Biochemist: The target is 3-methyl-2-oxobutanoate hydroxymethyltransferase from Bacteroidota.

Target sequence: MIMKSSLILILGLTSGLFFSQVSEEEAVKATVNRLFNGMKNSDPEGVKSSFTKTAILQTIAKTGEVKNENIEGFAQSVAAVSKNTLDERIVFSAIHIDGNLASVWTPYQFYFNGKFSHCGVNSFQLVKENSIWKIQYIIDTRRKDNCESK

Starting minibinder: DDDAEMTPDLEKRVKKLMELLAFIADRGVPANEEEVREVYAEYYGQLVHKLNEENAALGLPPVTDEVKEALKKKMDRAAEEAIAKWRAEQQ

This is the structural model for those sequences.
């Protein structure tokens, strides 16, 4: 059937012309960037949608004590400030992917209303849920000195 | 106290916004008391701005200067409480 063969060929050509496949690495970066873009744009849904329902967010205090943070409360706090107030600037220092698991290491500097606040590193574990990468775990450090990115 | 200048609805909105700003404050690493005060001065500006955005969406005028003064006093008290907490953590 010529129509079947022609349809398959046309679909194959149009798919090849319009889209490159997004690498898993780029998809993982997109989820991490969605979190920080949500913060910067006063977008609590962008922040919340970056996390799994069971995700854990932690920070390491200067004493070494690990503190849990409430993700829903954090996301709502993003809406309490103007756009461009919460500006976390990251670099992707390391990304490792194995199937539905990704590990990401991002040195960061945080700016509050344009003024340097602190720096540290975010350590992420992401999972692929229903073909979408989401943050399952993040823990960070916070300091004033010895910032990795300039 | 400036409670007479705030309606119950405005007071609820202020309380909620100040609680949300506290989540952001916990992300800070202040080096001294002056940095704590500077952060809370910025929070005062964010609070007033957000209230006025919400007022505009509700068809209400911006908060009055009397309300702003009451909010500044609330924010100054919150800053002093945060300084006391910060001092306790420096032991």
């Amino acid at each position: 059937m010529i129509m079947k063969s022609s349809l398959i060929l046309i679909l194959g050509l149009t798919s090849g012309l319009f889209f490159s496949q997004v690498s898993e690495e780029e998809a993982v970066k997109a989820t991490v960037n969605r979190l920080f873009n949500g913060m910067k744009n006063s977008d609590p849904e962008g922040v919340k949608s970056s996390f799994t329902k069971t995700a854990i967010l932690q920070t390491i205090a200067k004493t070494g004590e690990v503190k849990n943070e409430n993700i829903e409360g954090f996301a709502q706090s993003v809406a309490a400030v103007s756009k461009n107030t919460l500006d976390e600037r990251i670099v992707f220092s390391a990304i490792h992917i194995d199937g539905n698991l990704a590990s990401v290491w991002t040195p960061y500097q945080f700016y509050f209303n344009g003024k340097f606040s602190h720096c540290g590193v975010n350590s992420f574990q992401l999972v692929k849920e229903n073909s979408i990468w989401k943050i399952q775990y993040i823990i960070d450090t916070r300091r004033k000195d010895n910032c990795e990115s300039k | 106290d400036d409670d007479a200048e705030m309606t119950p609805d405005l007071e609820k909105r202020v309380k909620k916004l100040m609680e949300l700003l506290a989540f952001i404050a916990d992300r800070g690493v202040p080096a001294n008391e002056e940095e704590v005060r500077e952060v809370y001065a910025e929070y005062y500006g964010q609070l007033v701005h957000k209230l006025n955005e919400e007022n505009a969406a509700l068809g209400l005028p911006p908060v009055t200067d009397e309300v702003k003064e009451a909010l500044k006093k609330k924010m100054d008290r919150a800053a002093e409480e945060a300084i006391a907490k910060w001092r306790a953590e420096q032991q």

Structural biologist: All the structures and binding outcomes here are computed predictions, not measurements.

Biochemist: The first step pairs E42D with Q46F in the binder's second helix. What happens?

Structural biologist: It scores far below the start, which remains our template, the best design so far. Glu42 lies against the target's Phe112 and hydrogen-bonds to its Asn113, while Gln46 touches target Val81 and bonds to Thr85 and the Ser82 backbone. The variant has no reliable pose, so its contacts are unknown. Aspartate has less reach and phenylalanine cannot make glutamine's hydrogen bonds, so either could be responsible.

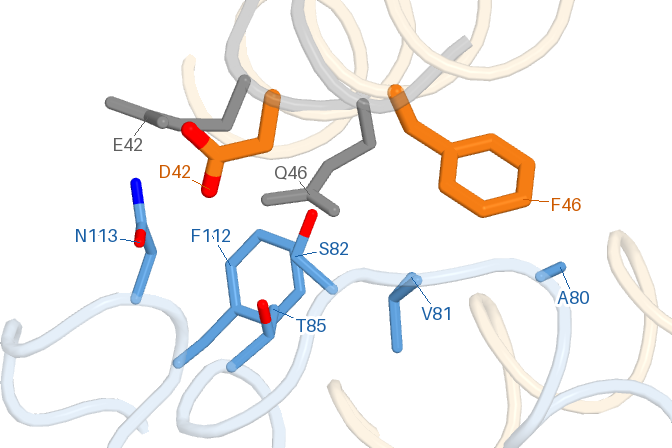
E42D and Q46F are laid onto the earlier pose near target Val81, Ser82, Thr85, Phe112 and Asn113, with old side chains gray, new ones orange and target residues blue. Here and below, any dashes link polar atoms that lie close in one sampled model; the description keeps to bonds found in a majority of the models.

Biochemist: What about G28M, in the loop after the first helix?

Structural biologist: That is a better predicted binder, and it becomes the template. Glycine only grazes the target's Ser117 and Arg142, whereas methionine reaches its Phe112. Covering that aromatic ring with a flexible, nonpolar side chain probably outweighs the loss of a hydrogen bond from the binder's Arg27 backbone to target Arg142.

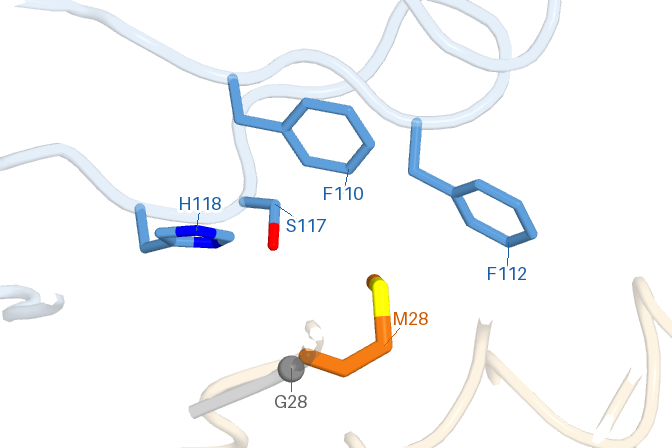
G28M is shown with target Phe110, Phe112, Ser117 and His118.

Biochemist: And K50I, in the second helix?

Structural biologist: It scores below the template, so Lys50 stays. Lysine touches target Ala80 and hydrogen-bonds to the backbone of Ala79. Isoleucine rests against Ala80 and Val81 but cannot donate that bond, and the added nonpolar contact apparently fails to compensate.

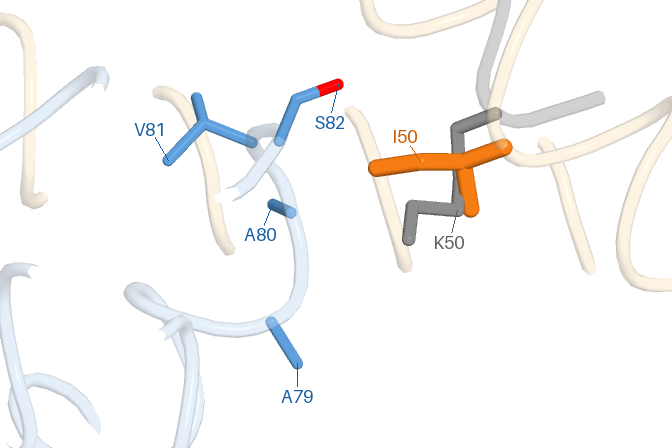
K50I appears beside target Ala79, Ala80, Val81 and Ser82.

Biochemist: How do L20H and L21W fare together in the first helix?

Structural biologist: They make a poorer predicted binder and are dropped. His20 meets target Gln76, Ser77 and Ala80, as leucine does. Position 21 moves from target Ala80 to Phe112, while the binder's Tyr43 shifts from Phe112 to Val81 and its Gln46 from Val81 to Thr85. The bulky tryptophan may be crowding its neighbours, though histidine could contribute too.

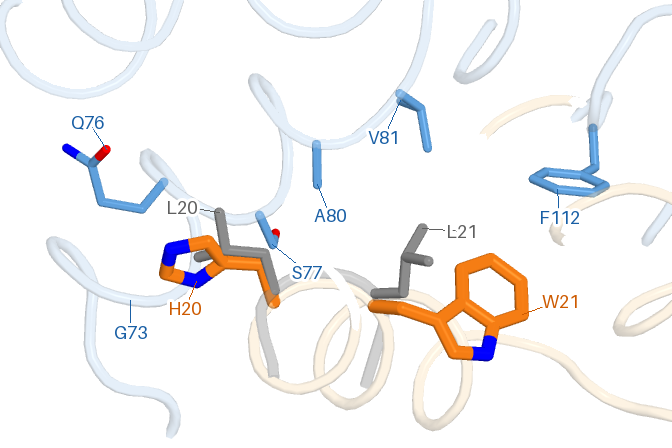
L20H and L21W are drawn with target Gln76, Ser77, Ala80, Val81 and Phe112.

Biochemist: What does F23H do in that same helix?

Structural biologist: It scores below the template and is not kept. Phe23 covers the target's Gly73, Phe74 and Ser77, where glycine leaves room on the helix surface. The smaller, more polar histidine only brushes Ser77. Losing that cover is the likely cost, even though the binder's Leu20 backbone gains a hydrogen bond to the same serine.

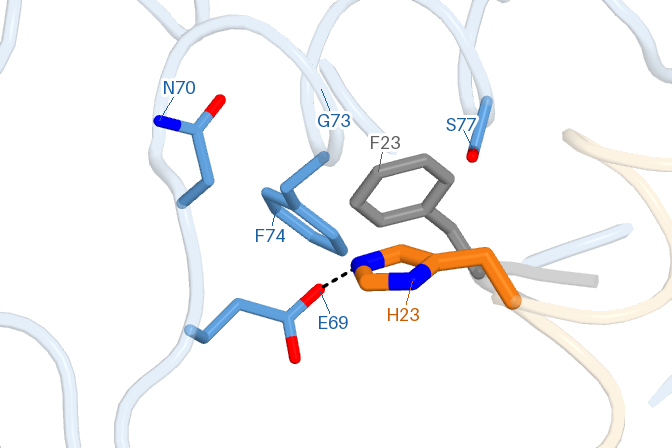
F23H is shown near target Asn70, Gly73, Phe74 and Ser77.

Biochemist: Suppose we combine D26A in the first helix with Y43L in the second?

Structural biologist: The pair scores above the template, and both changes are carried forward with G28M. Their own contacts stay the same: the backbone at 26 bonds to target Arg142, and residue 43 leans on target Phe112. Nearby, binder Ile24 gains contact with Phe112 and binder Met28 with Phe110, while binder Arg27 stops pressing against Arg142. A snugger fit around the target's rings may explain the gain, but neither change can be credited alone.

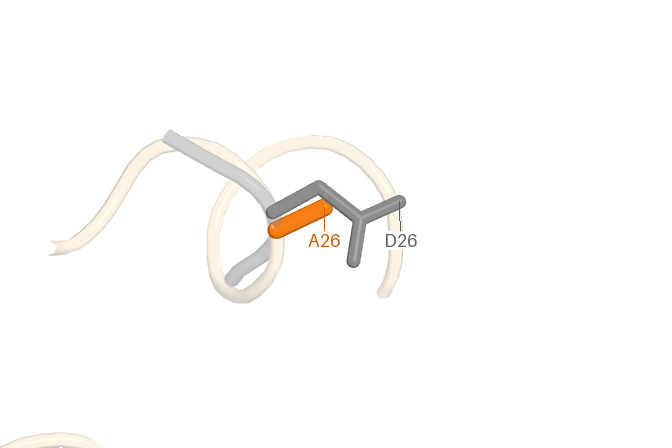
D26A is shown with no target residue close enough to be drawn.

Biochemist: What about F23N with the loop change V29D?

Structural biologist: They score about level with the template, which stays. Asn23 trades the ring's broad contact for a hydrogen bond to target Ser77. Asp29 preserves valine's contacts with target His118, Arg142 and Lys144 and adds a salt bridge to Lys62. Elsewhere, backbone hydrogen bonds form as the binder's Leu17 and Ile24 lose some packing, so polar gains may offset nonpolar losses.

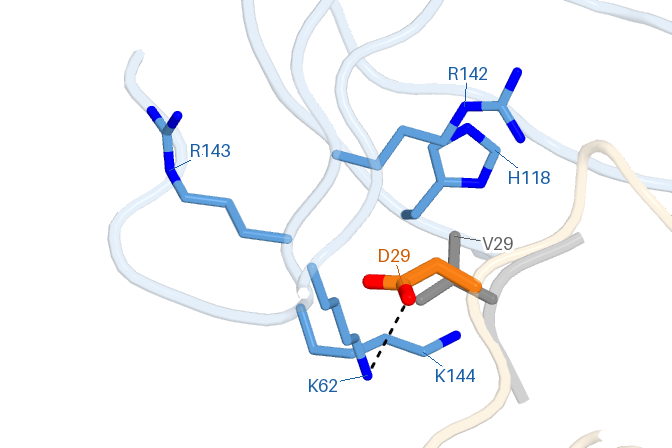
V29D appears with target Lys62, His118, Arg142 and Lys144.

Biochemist: And F23M by itself?

Structural biologist: Predicted binding is essentially unchanged, so Phe23 remains. Methionine holds on to target Gly73 and Ser77 but misses Asn70 and Phe74, and other contacts come and go around the interface. A sizeable nonpolar side chain seems sufficient here, even without a ring.

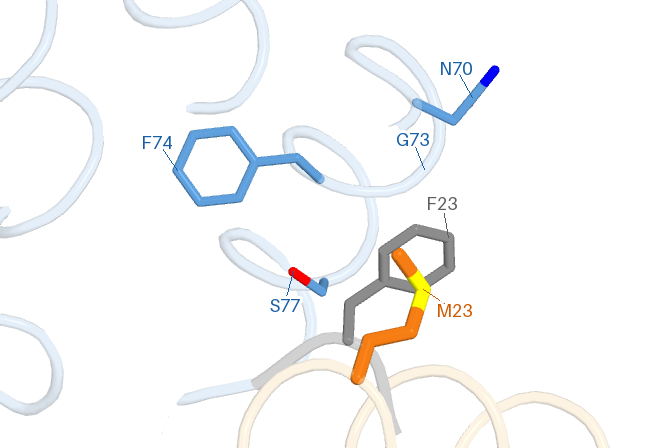
F23M is drawn beside target Asn70, Gly73, Phe74 and Ser77.

Biochemist: The next step has R27D at the end of the first helix, plus Q46S. How does it do?

Structural biologist: It is a poorer predicted binder, and neither change stays. Arg27 forms salt bridges with target Glu69 and Glu88 and lies against Phe74. Aspartate pairs with the target's Arg142 instead, but sits near the like charge of Glu69, and binder Ala26 loses its backbone bond. Ser46 still touches target Val81 but lacks glutamine's hydrogen bonds to Ser82 and Thr85. Either set of losses could matter.

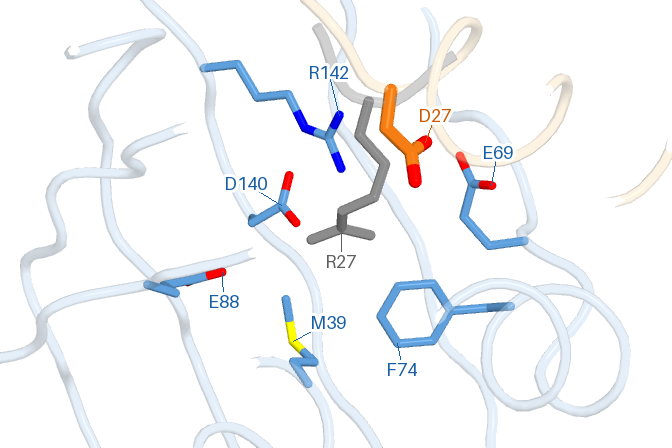
R27D is shown among target Glu69, Phe74, Glu88 and Arg142.

Biochemist: What of L21V together with E89W, in the third helix?

Structural biologist: This variant scores below the template and is set aside. The shorter valine nearly loses leucine's contact with target Ala80, and binder Ile24 comes away from target Phe112. Position 89 is peripheral, skimming target Lys67 before and Lys62 after. Looser packing along the first helix is a plausible cause, though the changes are not separated.

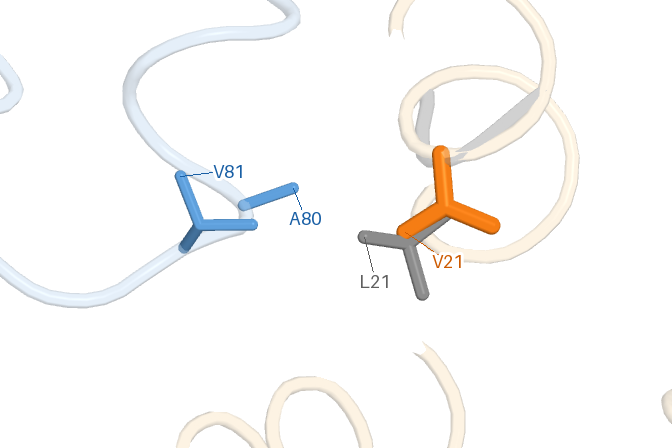
L21V appears next to target Ala80 and Val81.

Biochemist: How about R27E and M28I?

Structural biologist: The outcome is about even, and the template holds. Glu27 gives up arginine's salt bridges and sits near the target's acidic Glu69, but pairs with its Arg142 and still reaches Phe74. Ile28 keeps target Phe112 while losing Phe110, and the binder's Val29 backbone gains a bond to target Ser117. This patch carries both charges, which may be why a reversal can be accommodated.

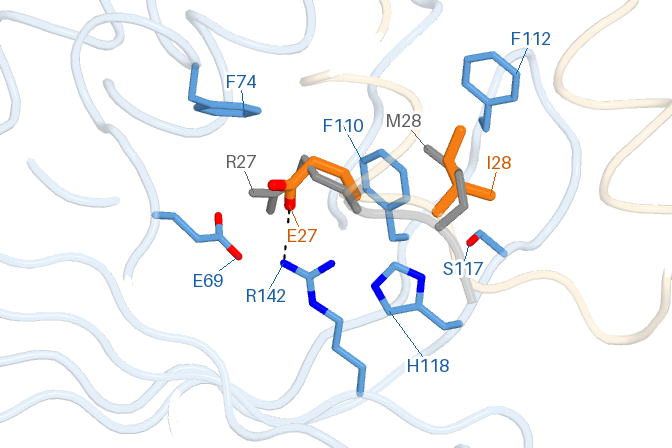
R27E and M28I are drawn with target Glu69, Phe74, Phe110, Phe112 and Arg142.

Biochemist: And if M28I comes with L20D?

Structural biologist: That scores much like the template, so neither is adopted. Asp20 keeps target Ser77 and Ala80 but loses Gln76. Ile28 again contacts Phe112, with the same new bond from binder Val29. Position 20 apparently need not be hydrophobic, at least in this combination.

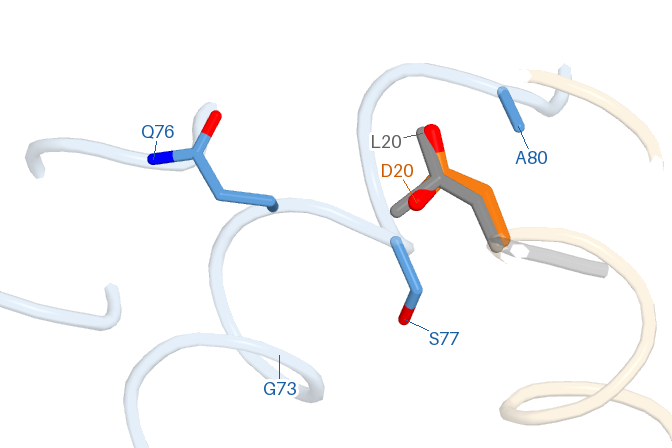
L20D is shown near target Gly73, Gln76, Ser77 and Ala80.

Biochemist: What happens with E38S and E42D in the second helix?

Structural biologist: Predicted binding hardly moves, and the template stays. Ser38 loses glutamate's salt bridge to target Lys115, but Asp42 picks up that lysine, perhaps compensating. Asp42 still touches target Phe112 and Asn113, without the hydrogen bond, and binder Arg27 loses its bridge to target Glu88.

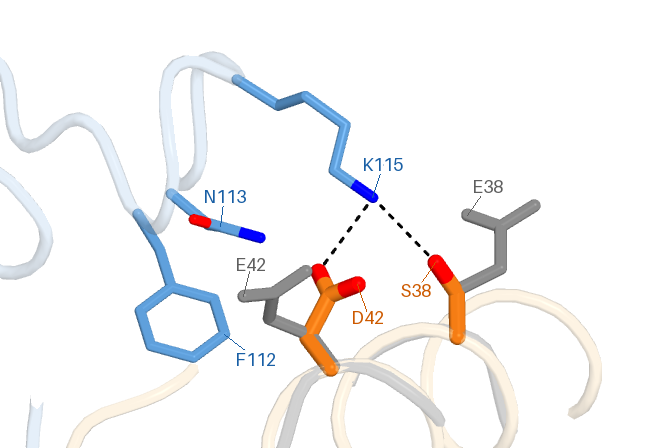
E38S and E42D appear with target Phe112, Asn113 and Lys115.

Biochemist: What about L17M in the first helix?

Structural biologist: It is neither a better nor a poorer predicted binder, so Leu17 remains. Both side chains rest on target Ala80, as suits a swap between similar nonpolar residues. Binder Lys50 gains contact with target Val81, to no evident benefit.

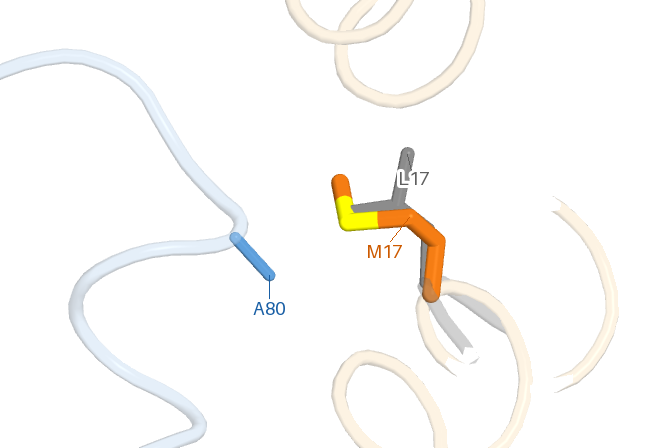
L17M is drawn beside target Ala80.

Biochemist: And F23Y with R27K?

Structural biologist: They score on a par with the template and are not carried forward. Tyrosine covers the same target residues as phenylalanine. Lysine keeps the bridge to target Glu88, loses Glu69, exchanges Phe74 for Phe110 and bonds through its backbone to Arg142. Preserving the ring and the charge probably keeps the effect small.

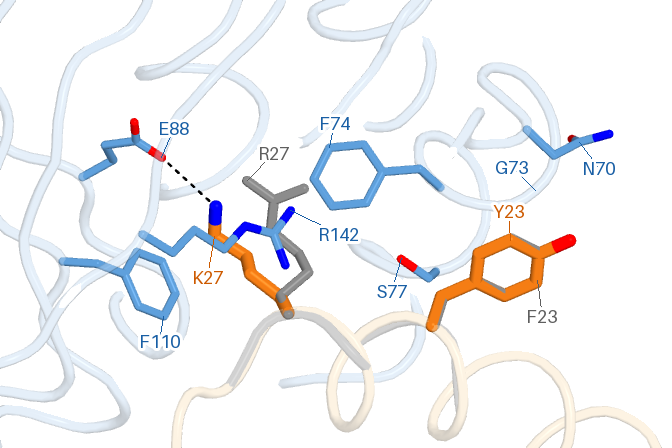
F23Y and R27K are shown with target Gly73, Phe74, Glu88, Phe110 and Arg142.

Biochemist: How does L20Y compare?

Structural biologist: It scores about the same, leaving Leu20 in place. Tyrosine touches target Gln76 and Ser77 but not Ala80. Binder Phe23 also slips off target Phe74, and binder Ala26 loses its bond to Arg142. The contacts do not explain why these losses cost so little.

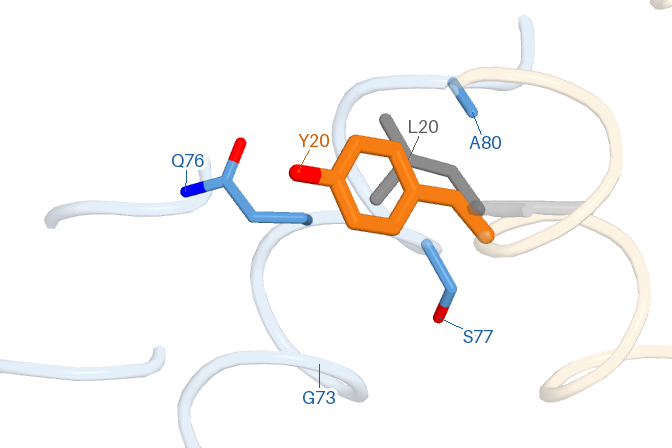
L20Y appears near target Gly73, Gln76, Ser77 and Ala80.

Biochemist: What does E42D do alone?

Structural biologist: It roughly ties with the template, which keeps Glu42. Aspartate stays against target Phe112 but no longer reaches Asn113, so that hydrogen bond looks dispensable. This points to Q46F as the main cause of the large drop in the first step, although the template was different there.

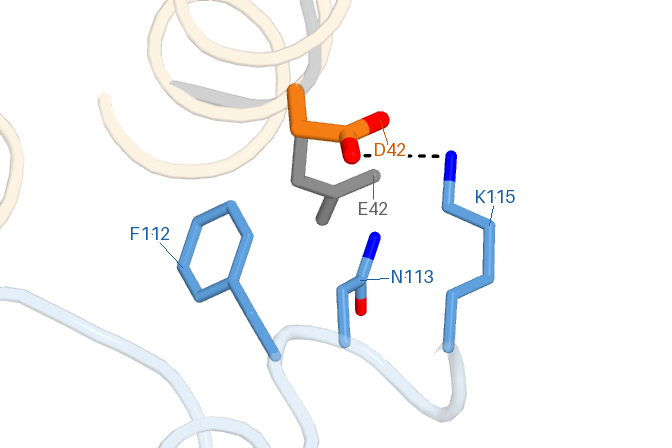
E42D is drawn with target Phe112, Asn113 and Lys115.

Biochemist: And H49Q, further along the second helix?

Structural biologist: There is no real difference in predicted binding, and His49 stays. Both residues hydrogen-bond to target Ser82, so glutamine seems to fill the same role.

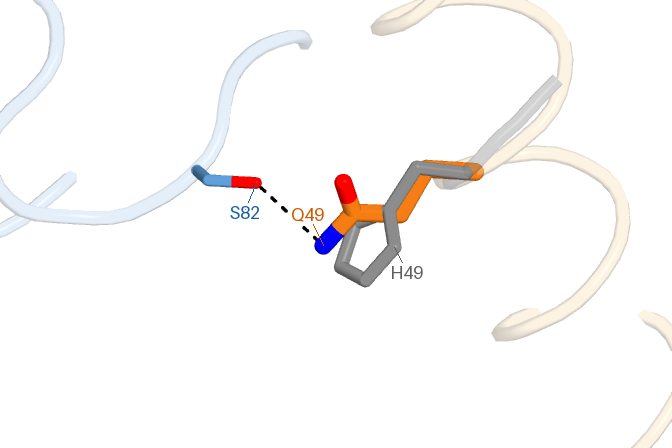
H49Q is shown beside target Ser82.

Biochemist: Which design is best overall?

Structural biologist: The one carrying D26A, G28M and Y43L. It scores far above the start, and its interface is predicted with confidence.

Its sequence: DDDAEMTPDLEKRVKKLMELLAFIAARMVPANEEEVREVYAELYGQLVHKLNEENAALGLPPVTDEVKEALKKKMDRAAEEAIAKWRAEQQ

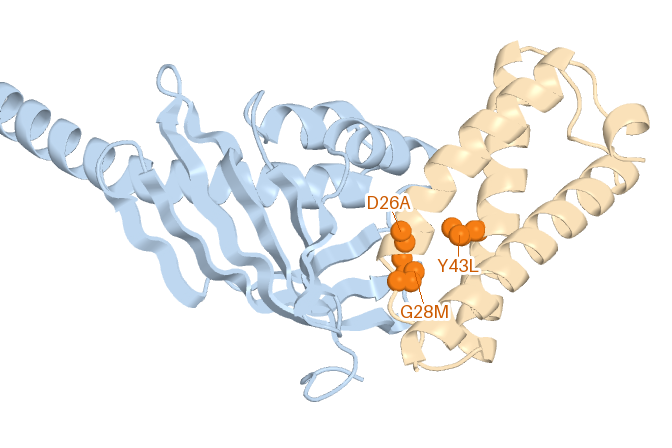
The whole final complex is shown with the target pale blue, the binder pale orange and the side chains that differ from the start as orange spheres.

Biochemist: So what does this target want from a binder?

Structural biologist: The predictions favor nonpolar cover over the target's Phe110 and Phe112, supplied by binder Ile24, Met28 and Leu43. Methionine in place of glycine at 28 is the one gain isolated to a single change, while Leu43 is favored together with Ala26. Against the target helix bearing Gly73 and Ala80, they favor phenylalanine or methionine at binder position 23, with tyrosine tolerated in a pair, and probably leucine at 21.

They also favor long hydrogen-bonding side chains where that helix ends: binder Gln46 for target Ser82 and Thr85, and binder Lys50 for the Ala79 backbone. Binder position 27 seems to accept a long charged residue of either sign, and positions 17, 20, 42 and 49 each tolerate a single substitution.

The changes to avoid are histidine at 23, isoleucine at 50 and, by inference, phenylalanine at 46. Tryptophan or valine at 21, aspartate at 27 and serine at 46 are also suspect, though each scores below the template only alongside another change.